Mutating a nanobody against a transcriptional repressor

The target is a transcriptional repressor from Actinomycetota.

Target sequence, possibly a single domain: MTASGRRPTRQQAAVVAYLGETGDFVSAQELHARMRAAGNSIGLATVYRSLAALATEGALDVLRTDDGEAVYRQCSTDHHHHLVCRTCGRTVEVAGPTVETWAERVAGEHGFRDVRHTVEIVGTCATC

Starting nanobody, numbered sequentially rather than by an antibody scheme: EVQLVESGGGLVQAGGSLRLSCVASGILASDNPMAWYRQPPGNERDWVATIIGEKIEYADSVKGRFTVSRDNAKNTLYLQMNSLEPEDTATYYCWDMKRDIWGQGTLVTVSS

Predicted structure:
Amino acid sequence: MTASGRRPTRQQAAVVAYLGETGDFVSAQELHARMRAAGNSIGLATVYRSLAALATEGALDVLRTDDGEAVYRQCSTDHHHHLVCRTCGRTVEVAGPTVETWAERVAGEHGFRDVRHTVEIVGTCATC
Amino acid sequence: EVQLVESGGGLVQAGGSLRLSCVASGILASDNPMAWYRQPPGNERDWVATIIGEKIEYADSVKGRFTVSRDNAKNTLYLQMNSLEPEDTATYYCWDMKRDIWGQGTLVTVSS
Repeated sequence: MTASGRRPTRQQAAVVAYLGETGDFVSAQELHARMRAAGNSIGLATVYRSLAALATEGALDVLRTDDGEAVYRQCSTDHHHHLVCRTCGRTVEVAGPTVETWAERVAGEHGFRDVRHTVEIVGTCATC
Repeated sequence: EVQLVESGGGLVQAGGSLRLSCVASGILASDNPMAWYRQPPGNERDWVATIIGEKIEYADSVKGRFTVSRDNAKNTLYLQMNSLEPEDTATYYCWDMKRDIWGQGTLVTVSS
């Protein structure tokens, strides 16, 4: 089932499966190349459409590289923090264990468990 | 940052034609994957066409009536729409698939 509750197509399910194997952010072209190397005959246009649909449903994390290319990762329970340029959209994944420790402490103080958080830091990159 | 601006929409009689333009504000590589989608009133976005390199694919509902072309010198993607039907009424969006960026859309209304 997708995040929308709609049954995924066979091709969408394959995209999710291959995306989950690495855990890294990958472009549609990189994912397509991996799927082709493993014997899947999926077309590149289908990979792009599947990734966009899954991302729209909230099933994927999406970042942009320095040149603006979208890269995708299967959503994870791991905490992730992003630094985003408000002008060009450049996005950098950053590590922030202090934010994680704070979030867990606050949640515990209010009786929550299995918490998730995201932190998005918005600024202006050096080339802007 | 690449921004996309669609234009060319308007009111047209059934059987008529329109050409939509999607102008990119930055450099758009000639092999950059691009697509046209449309959103009929009260409905979800539907795929219309995809262009990757020289390969163009169309949805069955528009095949033979719509033509995609690209002018790389102008960073512009076109959608030529012929033999328009009332069912083609929608807001049309272009999509930079590589960057996952959408334009604001241009409204096409086909009257019977």

All structures and binding effects here are computed estimates, and only experiments could confirm them.

1. Q: What does I52W, in the binder's CDR2, do to the starting design? A: Predicted binding is essentially unchanged, so the start remains the running best. I52 rests against target L44 and A45, whereas the larger tryptophan meets H32 and L44 in a shifted pose. New contacts, including a salt bridge from binder E57 to target R36, may offset losses such as the backbone hydrogen bond between binder K98 and target A70.

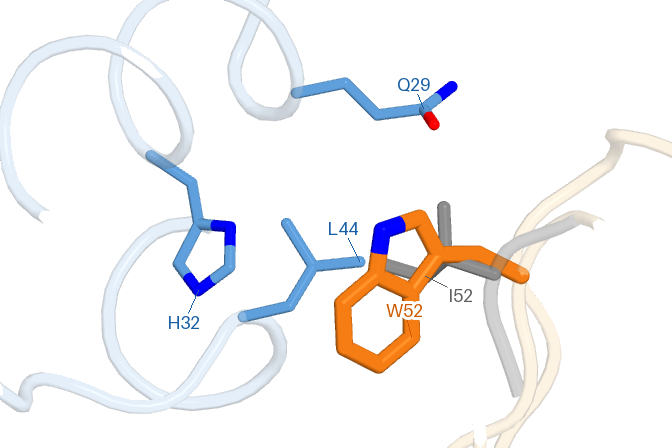
I52W, with the old binder laid onto the new pose, showing the old side chain in gray, the new one in orange and target Q29, H32 and L44 in blue. In every panel, a dashed line is a polar contact in that particular model; the text follows the consensus of the predictions, so the two can differ.

2. Q: How does P33R, in CDR1, fare? A: It is predicted to be very damaging and is dropped. The proline lies against target Y48, and with arginine the binder cannot be placed reliably. A long, charged side chain probably fits poorly where a compact ring meets the tyrosine.

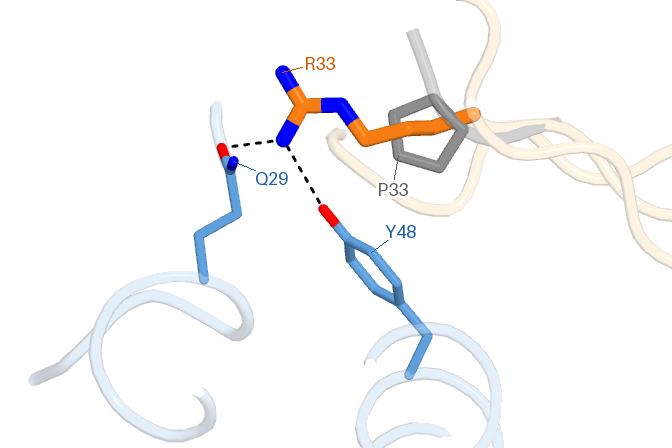
P33R beside target Q29 and Y48.

3. Q: What follows from I56L, in CDR2? A: The design ranks about level with the running best, and I56 stays. Neither side chain makes lasting contact with the target, which may be why exchanging these similar hydrophobic residues matters little.

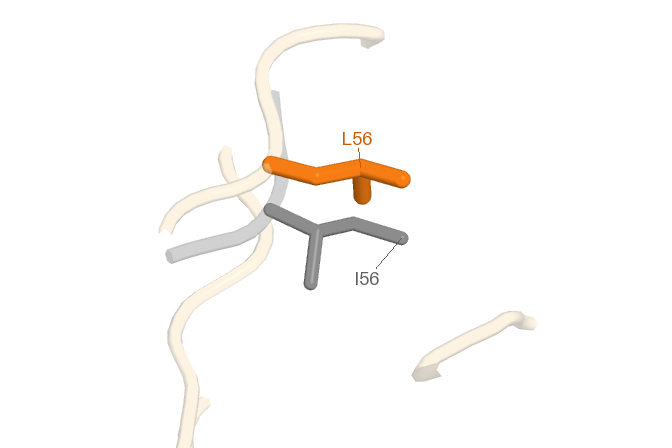
I56L, with no target residue near enough to draw.

4. Q: What is the effect of R99F, in CDR3? A: It is expected to reduce affinity and is not kept. R99 hydrogen-bonds through its backbone to target R64 and sits against G68, while the mutant has no dependable pose. Phenylalanine offers the same backbone groups, so its rigid ring may be what disturbs the fit.

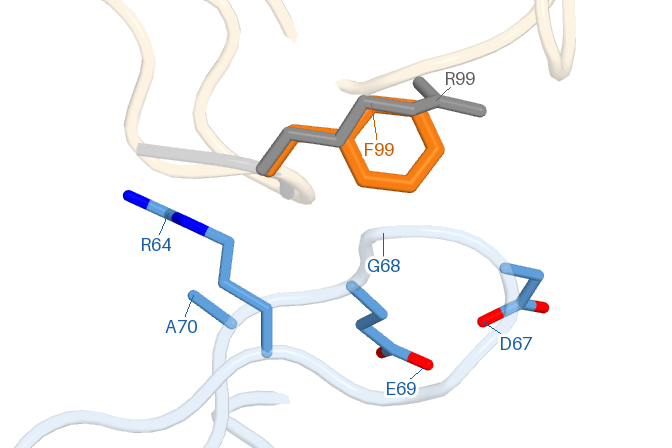
R99F among target R64, D67, G68, E69 and A70.

5. Q: And M97F, in the same loop? A: Predicted binding is sharply reduced, so M97 stays. The methionine nestles against target Y48, but phenylalanine yields no convincing complex. Although aromatic rings can stack, this spot seems to need a side chain that bends to fit.

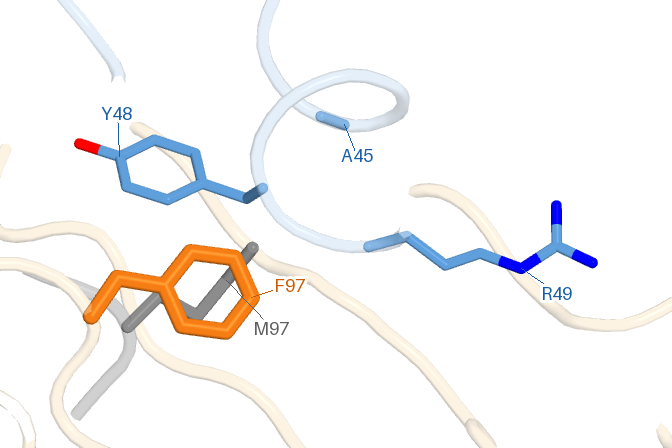
M97F near target A45, Y48 and R49.

6. Q: What happens with K98V, also in CDR3? A: The design ranks lower and is set aside. K98 lies along target E69 and forms a backbone-to-backbone hydrogen bond with A70, whereas the valine variant's placement is uncertain. A short, branched side chain may lack the reach to cover E69.

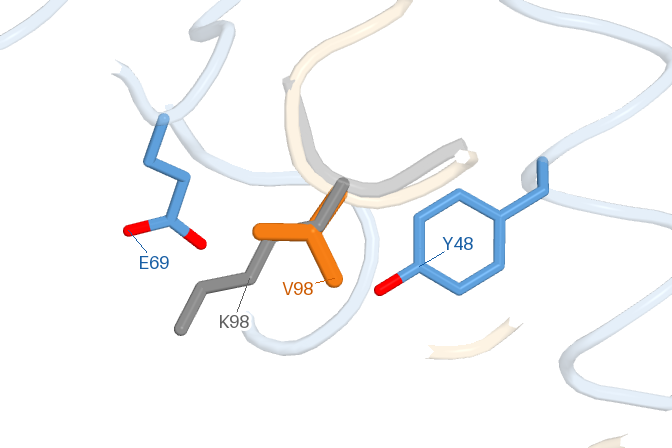
K98V with target Y48 and E69.

7. Q: How do the CDR3 mutations K98M and D100N fare together? A: They are predicted to be tolerated, with no clear gain, and are not carried forward. M98 keeps lysine's contacts with target E69 and A70, and N100 keeps the backbone hydrogen bond to target R64, though binder W47 leaves target R49. These backbone bonds apparently do not require charged side chains.

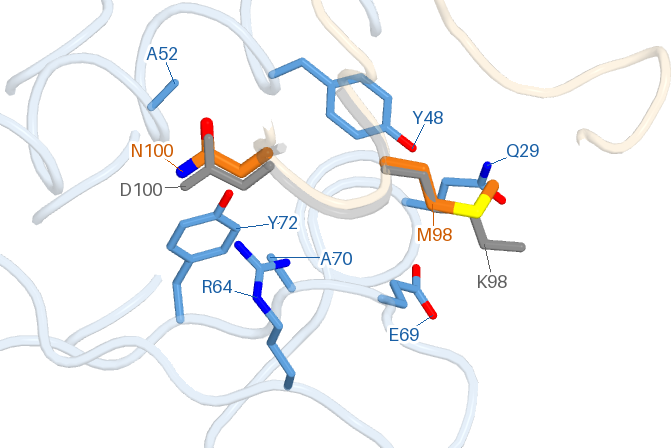
K98M and D100N, with target residues including R64, E69, A70 and Y72.

8. Q: What does D100P do in CDR3? A: Predicted binding is reduced, and the mutation is discarded. D100 bonds through its backbone to target R64, and no trustworthy pose emerges with proline. Proline lacks an amide hydrogen and restricts the backbone, either of which could upset this stretch of the loop.

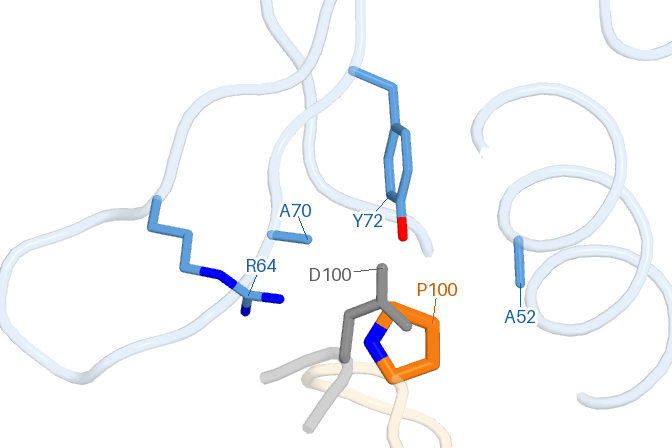
D100P near target A52, R64, A70 and Y72.

9. Q: What about R99Q, in CDR3? A: It is predicted to be damaging, so the start is still the running best. Arginine contacts target R64 and G68, but the glutamine variant is too uncertainly placed to compare. As glutamine has no ring, bulk alone cannot explain this position's preferences.

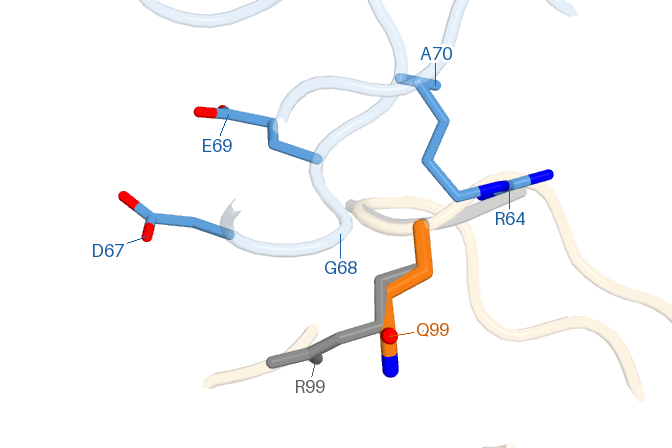
R99Q among target R64, D67, G68, E69 and A70.

10. Q: What is the effect of K98R, in CDR3? A: It is expected to enhance affinity and becomes the running best. Arginine preserves the contacts with target E69 and A70 and adds salt bridges to D67 and E69, while binder M97 now reaches target A45. The charge is the same as lysine's, so the gain probably comes from the longer reach and broad guanidinium group, which can span neighboring acids.

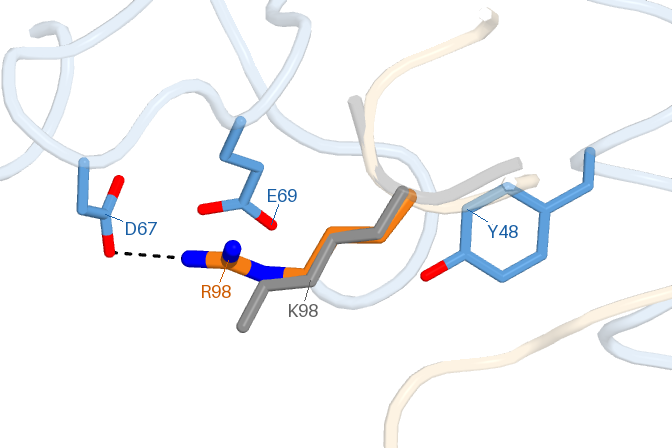
K98R with target Y48, D67 and E69.

11. Q: What comes of I52L in CDR2 with R99M, D100N and I101L in CDR3? A: Predicted binding is improved, and all four join K98R in the running best. L52 keeps target L44 but loses A45, and M99 retains arginine's contacts with target R64 and G68. N100 makes a backbone hydrogen bond to target R64, which D100 only grazes in the previous running best, while L101 gives up isoleucine's faint contact there. A better-seated CDR3 is plausible, but no single mutation can take the credit.

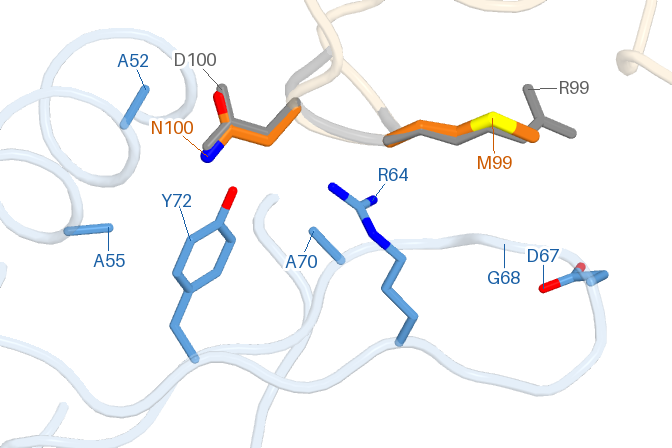
R99M and D100N, with target residues including R64, G68, A70 and Y72.

12. Q: How do R98G and N100L, both in CDR3, fare? A: The pair ranks far lower and is dropped. In the running best, R98 engages target D67, E69 and A70, and N100 bonds to target R64; the mutant has no reliable pose. Glycine removes the salt-bridging side chain and may loosen the loop, though leucine could contribute too.

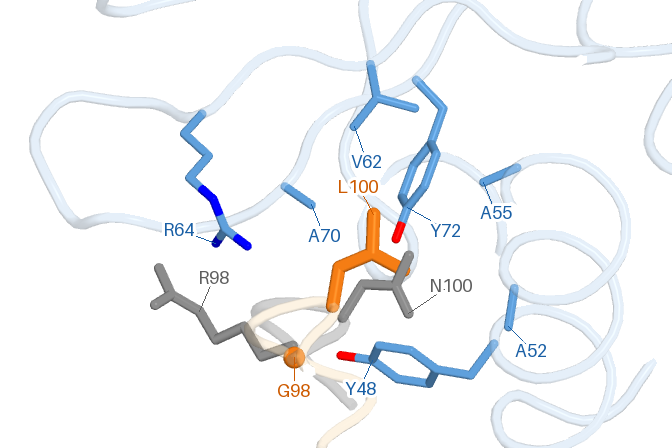
R98G and N100L, with target residues including Y48, V62, R64, A70 and Y72.

13. Q: What happens with R98Y and M99Q in that loop? A: Predicted binding is reduced, and neither is kept. The backbone bonds to target A70 and R64 survive, and Y98 lies against target G68 and E69, but the salt bridges to D67 and E69 vanish. Their loss is a likely cause, although Q99 is also unfavorable alone in round 9.

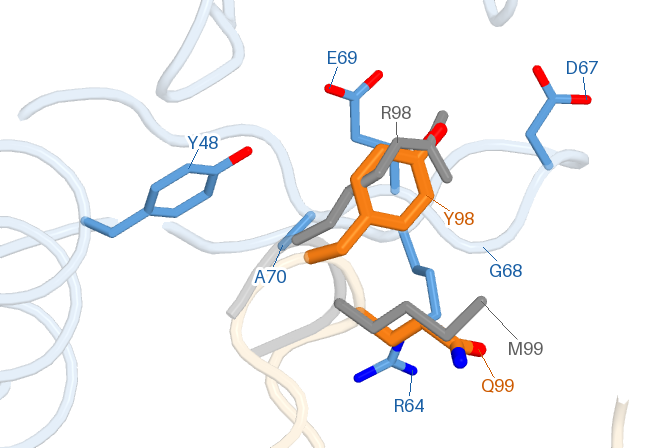
R98Y and M99Q, with target residues including R64, D67, G68 and E69.

14. Q: What does M97A do in CDR3? A: It is expected to reduce affinity greatly, so methionine stays. M97 touches target A45 and Y48, while alanine reaches only Y48. Target R49 also trades binder W95 for W47 and E57. Together with round 5, this suggests a space that alanine underfills and phenylalanine fits badly.

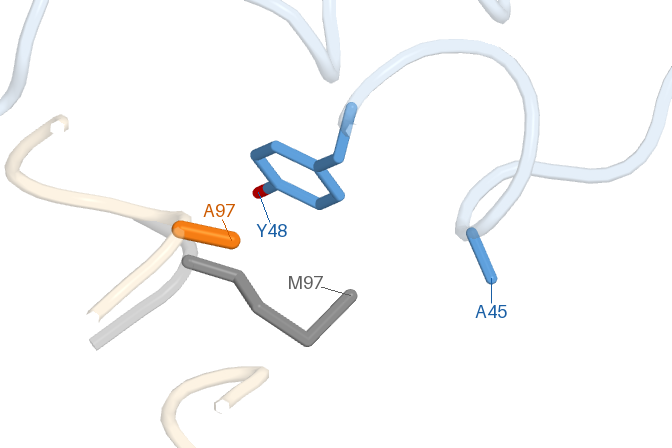
M97A beside target A45 and Y48.

15. Q: What follows from I56P in CDR2 with R98K, M99R and N100E in CDR3? A: The set is predicted to be highly damaging and is discarded. The replaced CDR3 residues engage target R64 and D67 through A70, I56 has no regular partner, and the mutant cannot be placed with confidence. K98 and R99 are compatible with the starting pose, so proline or glutamate may be compounding the loss of R98.

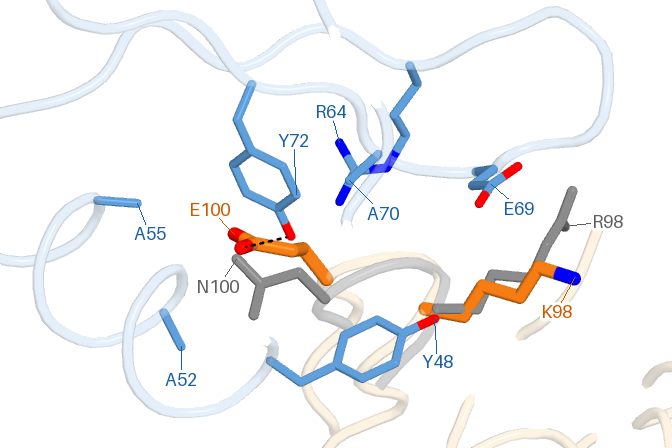
R98K and N100E, with target residues including R64, E69, A70 and Y72.

16. Q: What about G53D in CDR2 with W95Y in CDR3? A: The pair is predicted to be advantageous and enters the running best. W95 contacts target Y48, R49 and A52, while the smaller tyrosine keeps only A52. Target R49 now meets binder W47 and forms a salt bridge with E57, perhaps because it has more room. Binder R98 adds a hydrogen bond to the backbone of target D67, and M97 loses target A45. Position 53 has no stable target contact before or after, but an indirect contribution remains possible.

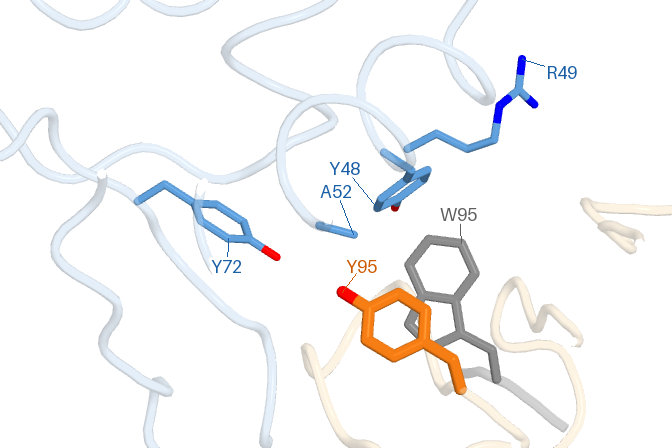
W95Y among target Y48, R49, A52 and Y72.

17. Q: How does N100H, in CDR3, fare? A: Predicted binding is about the same, so N100 stays. Histidine keeps the backbone bond to target R64 and the contact with Y72 and also reaches V62, while binder M97 picks up target R49. Extra contacts do not necessarily raise a design's rank.

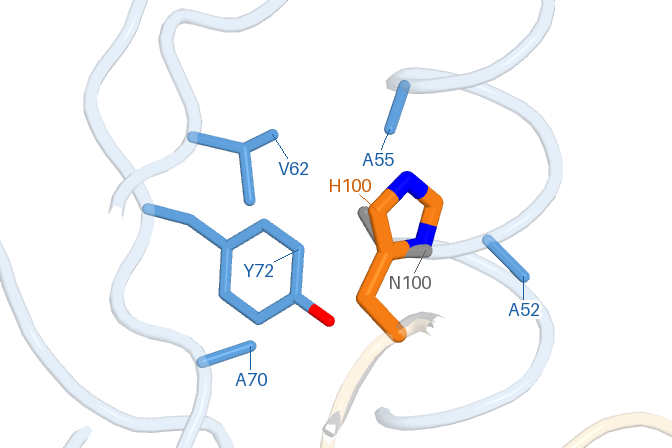
N100H near target A52, A55, V62, A70 and Y72.

18. Q: What comes of E57Y in CDR2 with M99N, N100Y and L101D in CDR3? A: The design ranks much lower and is set aside. It has no credible pose, leaving the former CDR3 contacts with target R64, G68 and Y72 in doubt. Tyrosine cannot replace the salt bridge from E57 to target R49, which may matter, but the four effects cannot be separated.

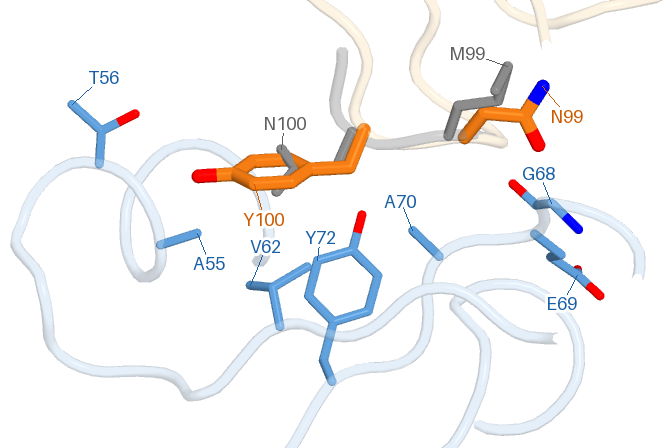
M99N and N100Y, with target residues including V62, G68, E69, A70 and Y72.

19. Q: What happens with L52G and E57K in CDR2 plus Y95M and L101K in CDR3? A: Predicted binding is greatly reduced, and the running best stands. The binder adopts another pose, in which G52 loses leucine's contacts with target L44 and A45. K57 meets target A37 instead of R49, M95 meets target Q29 instead of A52, and K101 forms a salt bridge with target D67. Lost hydrophobic packing and a reversed charge facing R49 may both disfavor the former arrangement.

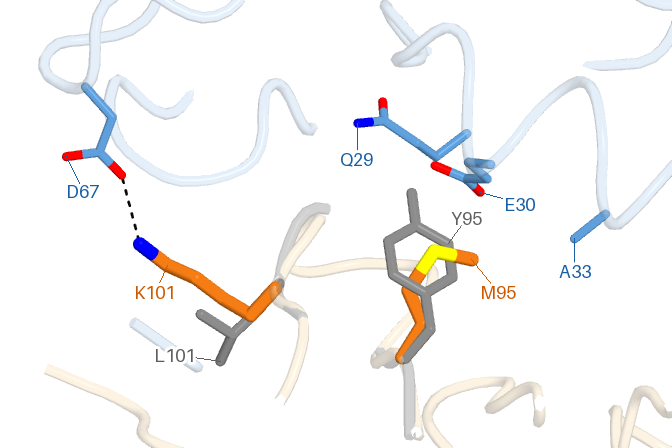
Y95M and L101K, with the old binder laid onto the new pose, near target Q29, E30, A33 and D67.

The overall best design comes from round 16 and carries I52L, G53D, W95Y, K98R, R99M, D100N and I101L. It ranks far higher than the start, and its interface is predicted with confidence.

Final sequence: EVQLVESGGGLVQAGGSLRLSCVASGILASDNPMAWYRQPPGNERDWVATILDEKIEYADSVKGRFTVSRDNAKNTLYLQMNSLEPEDTATYYCYDMRMNLWGQGTLVTVSS

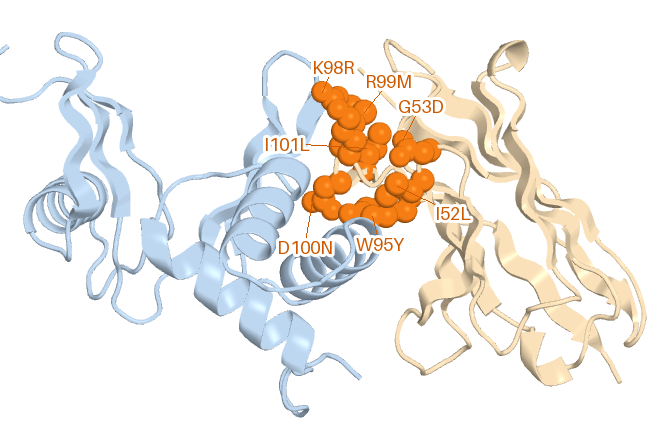
The whole final complex, with the target pale blue, the binder pale orange and side chains that differ from the start as orange spheres.

Against this target, the predictions favor a CDR3 whose positions 98 to 100 form backbone hydrogen bonds with the target's strand residues R64 and A70. Arginine at binder position 98, pairing with target D67 and E69, is the best-supported gain. Position 99 suits a long, flexible methionine or arginine beside target G68, and position 100 accepts asparagine or histidine against target Y72.

Along the target's helix, they favor compact P33 and flexible M97 against target Y48, and a hydrophobic residue such as L52 against target L44 and A45. Binder Y95 sits on target A52, leaving framework W47 and acidic E57 to meet target R49, although the support for L52 and Y95 comes only from combined mutations.

The predictions argue against arginine at binder position 33, phenylalanine or alanine at 97, valine at 98, phenylalanine or glutamine at 99, and proline at 100. They also disfavor the tested combinations that remove R98 or the negative charge at 57.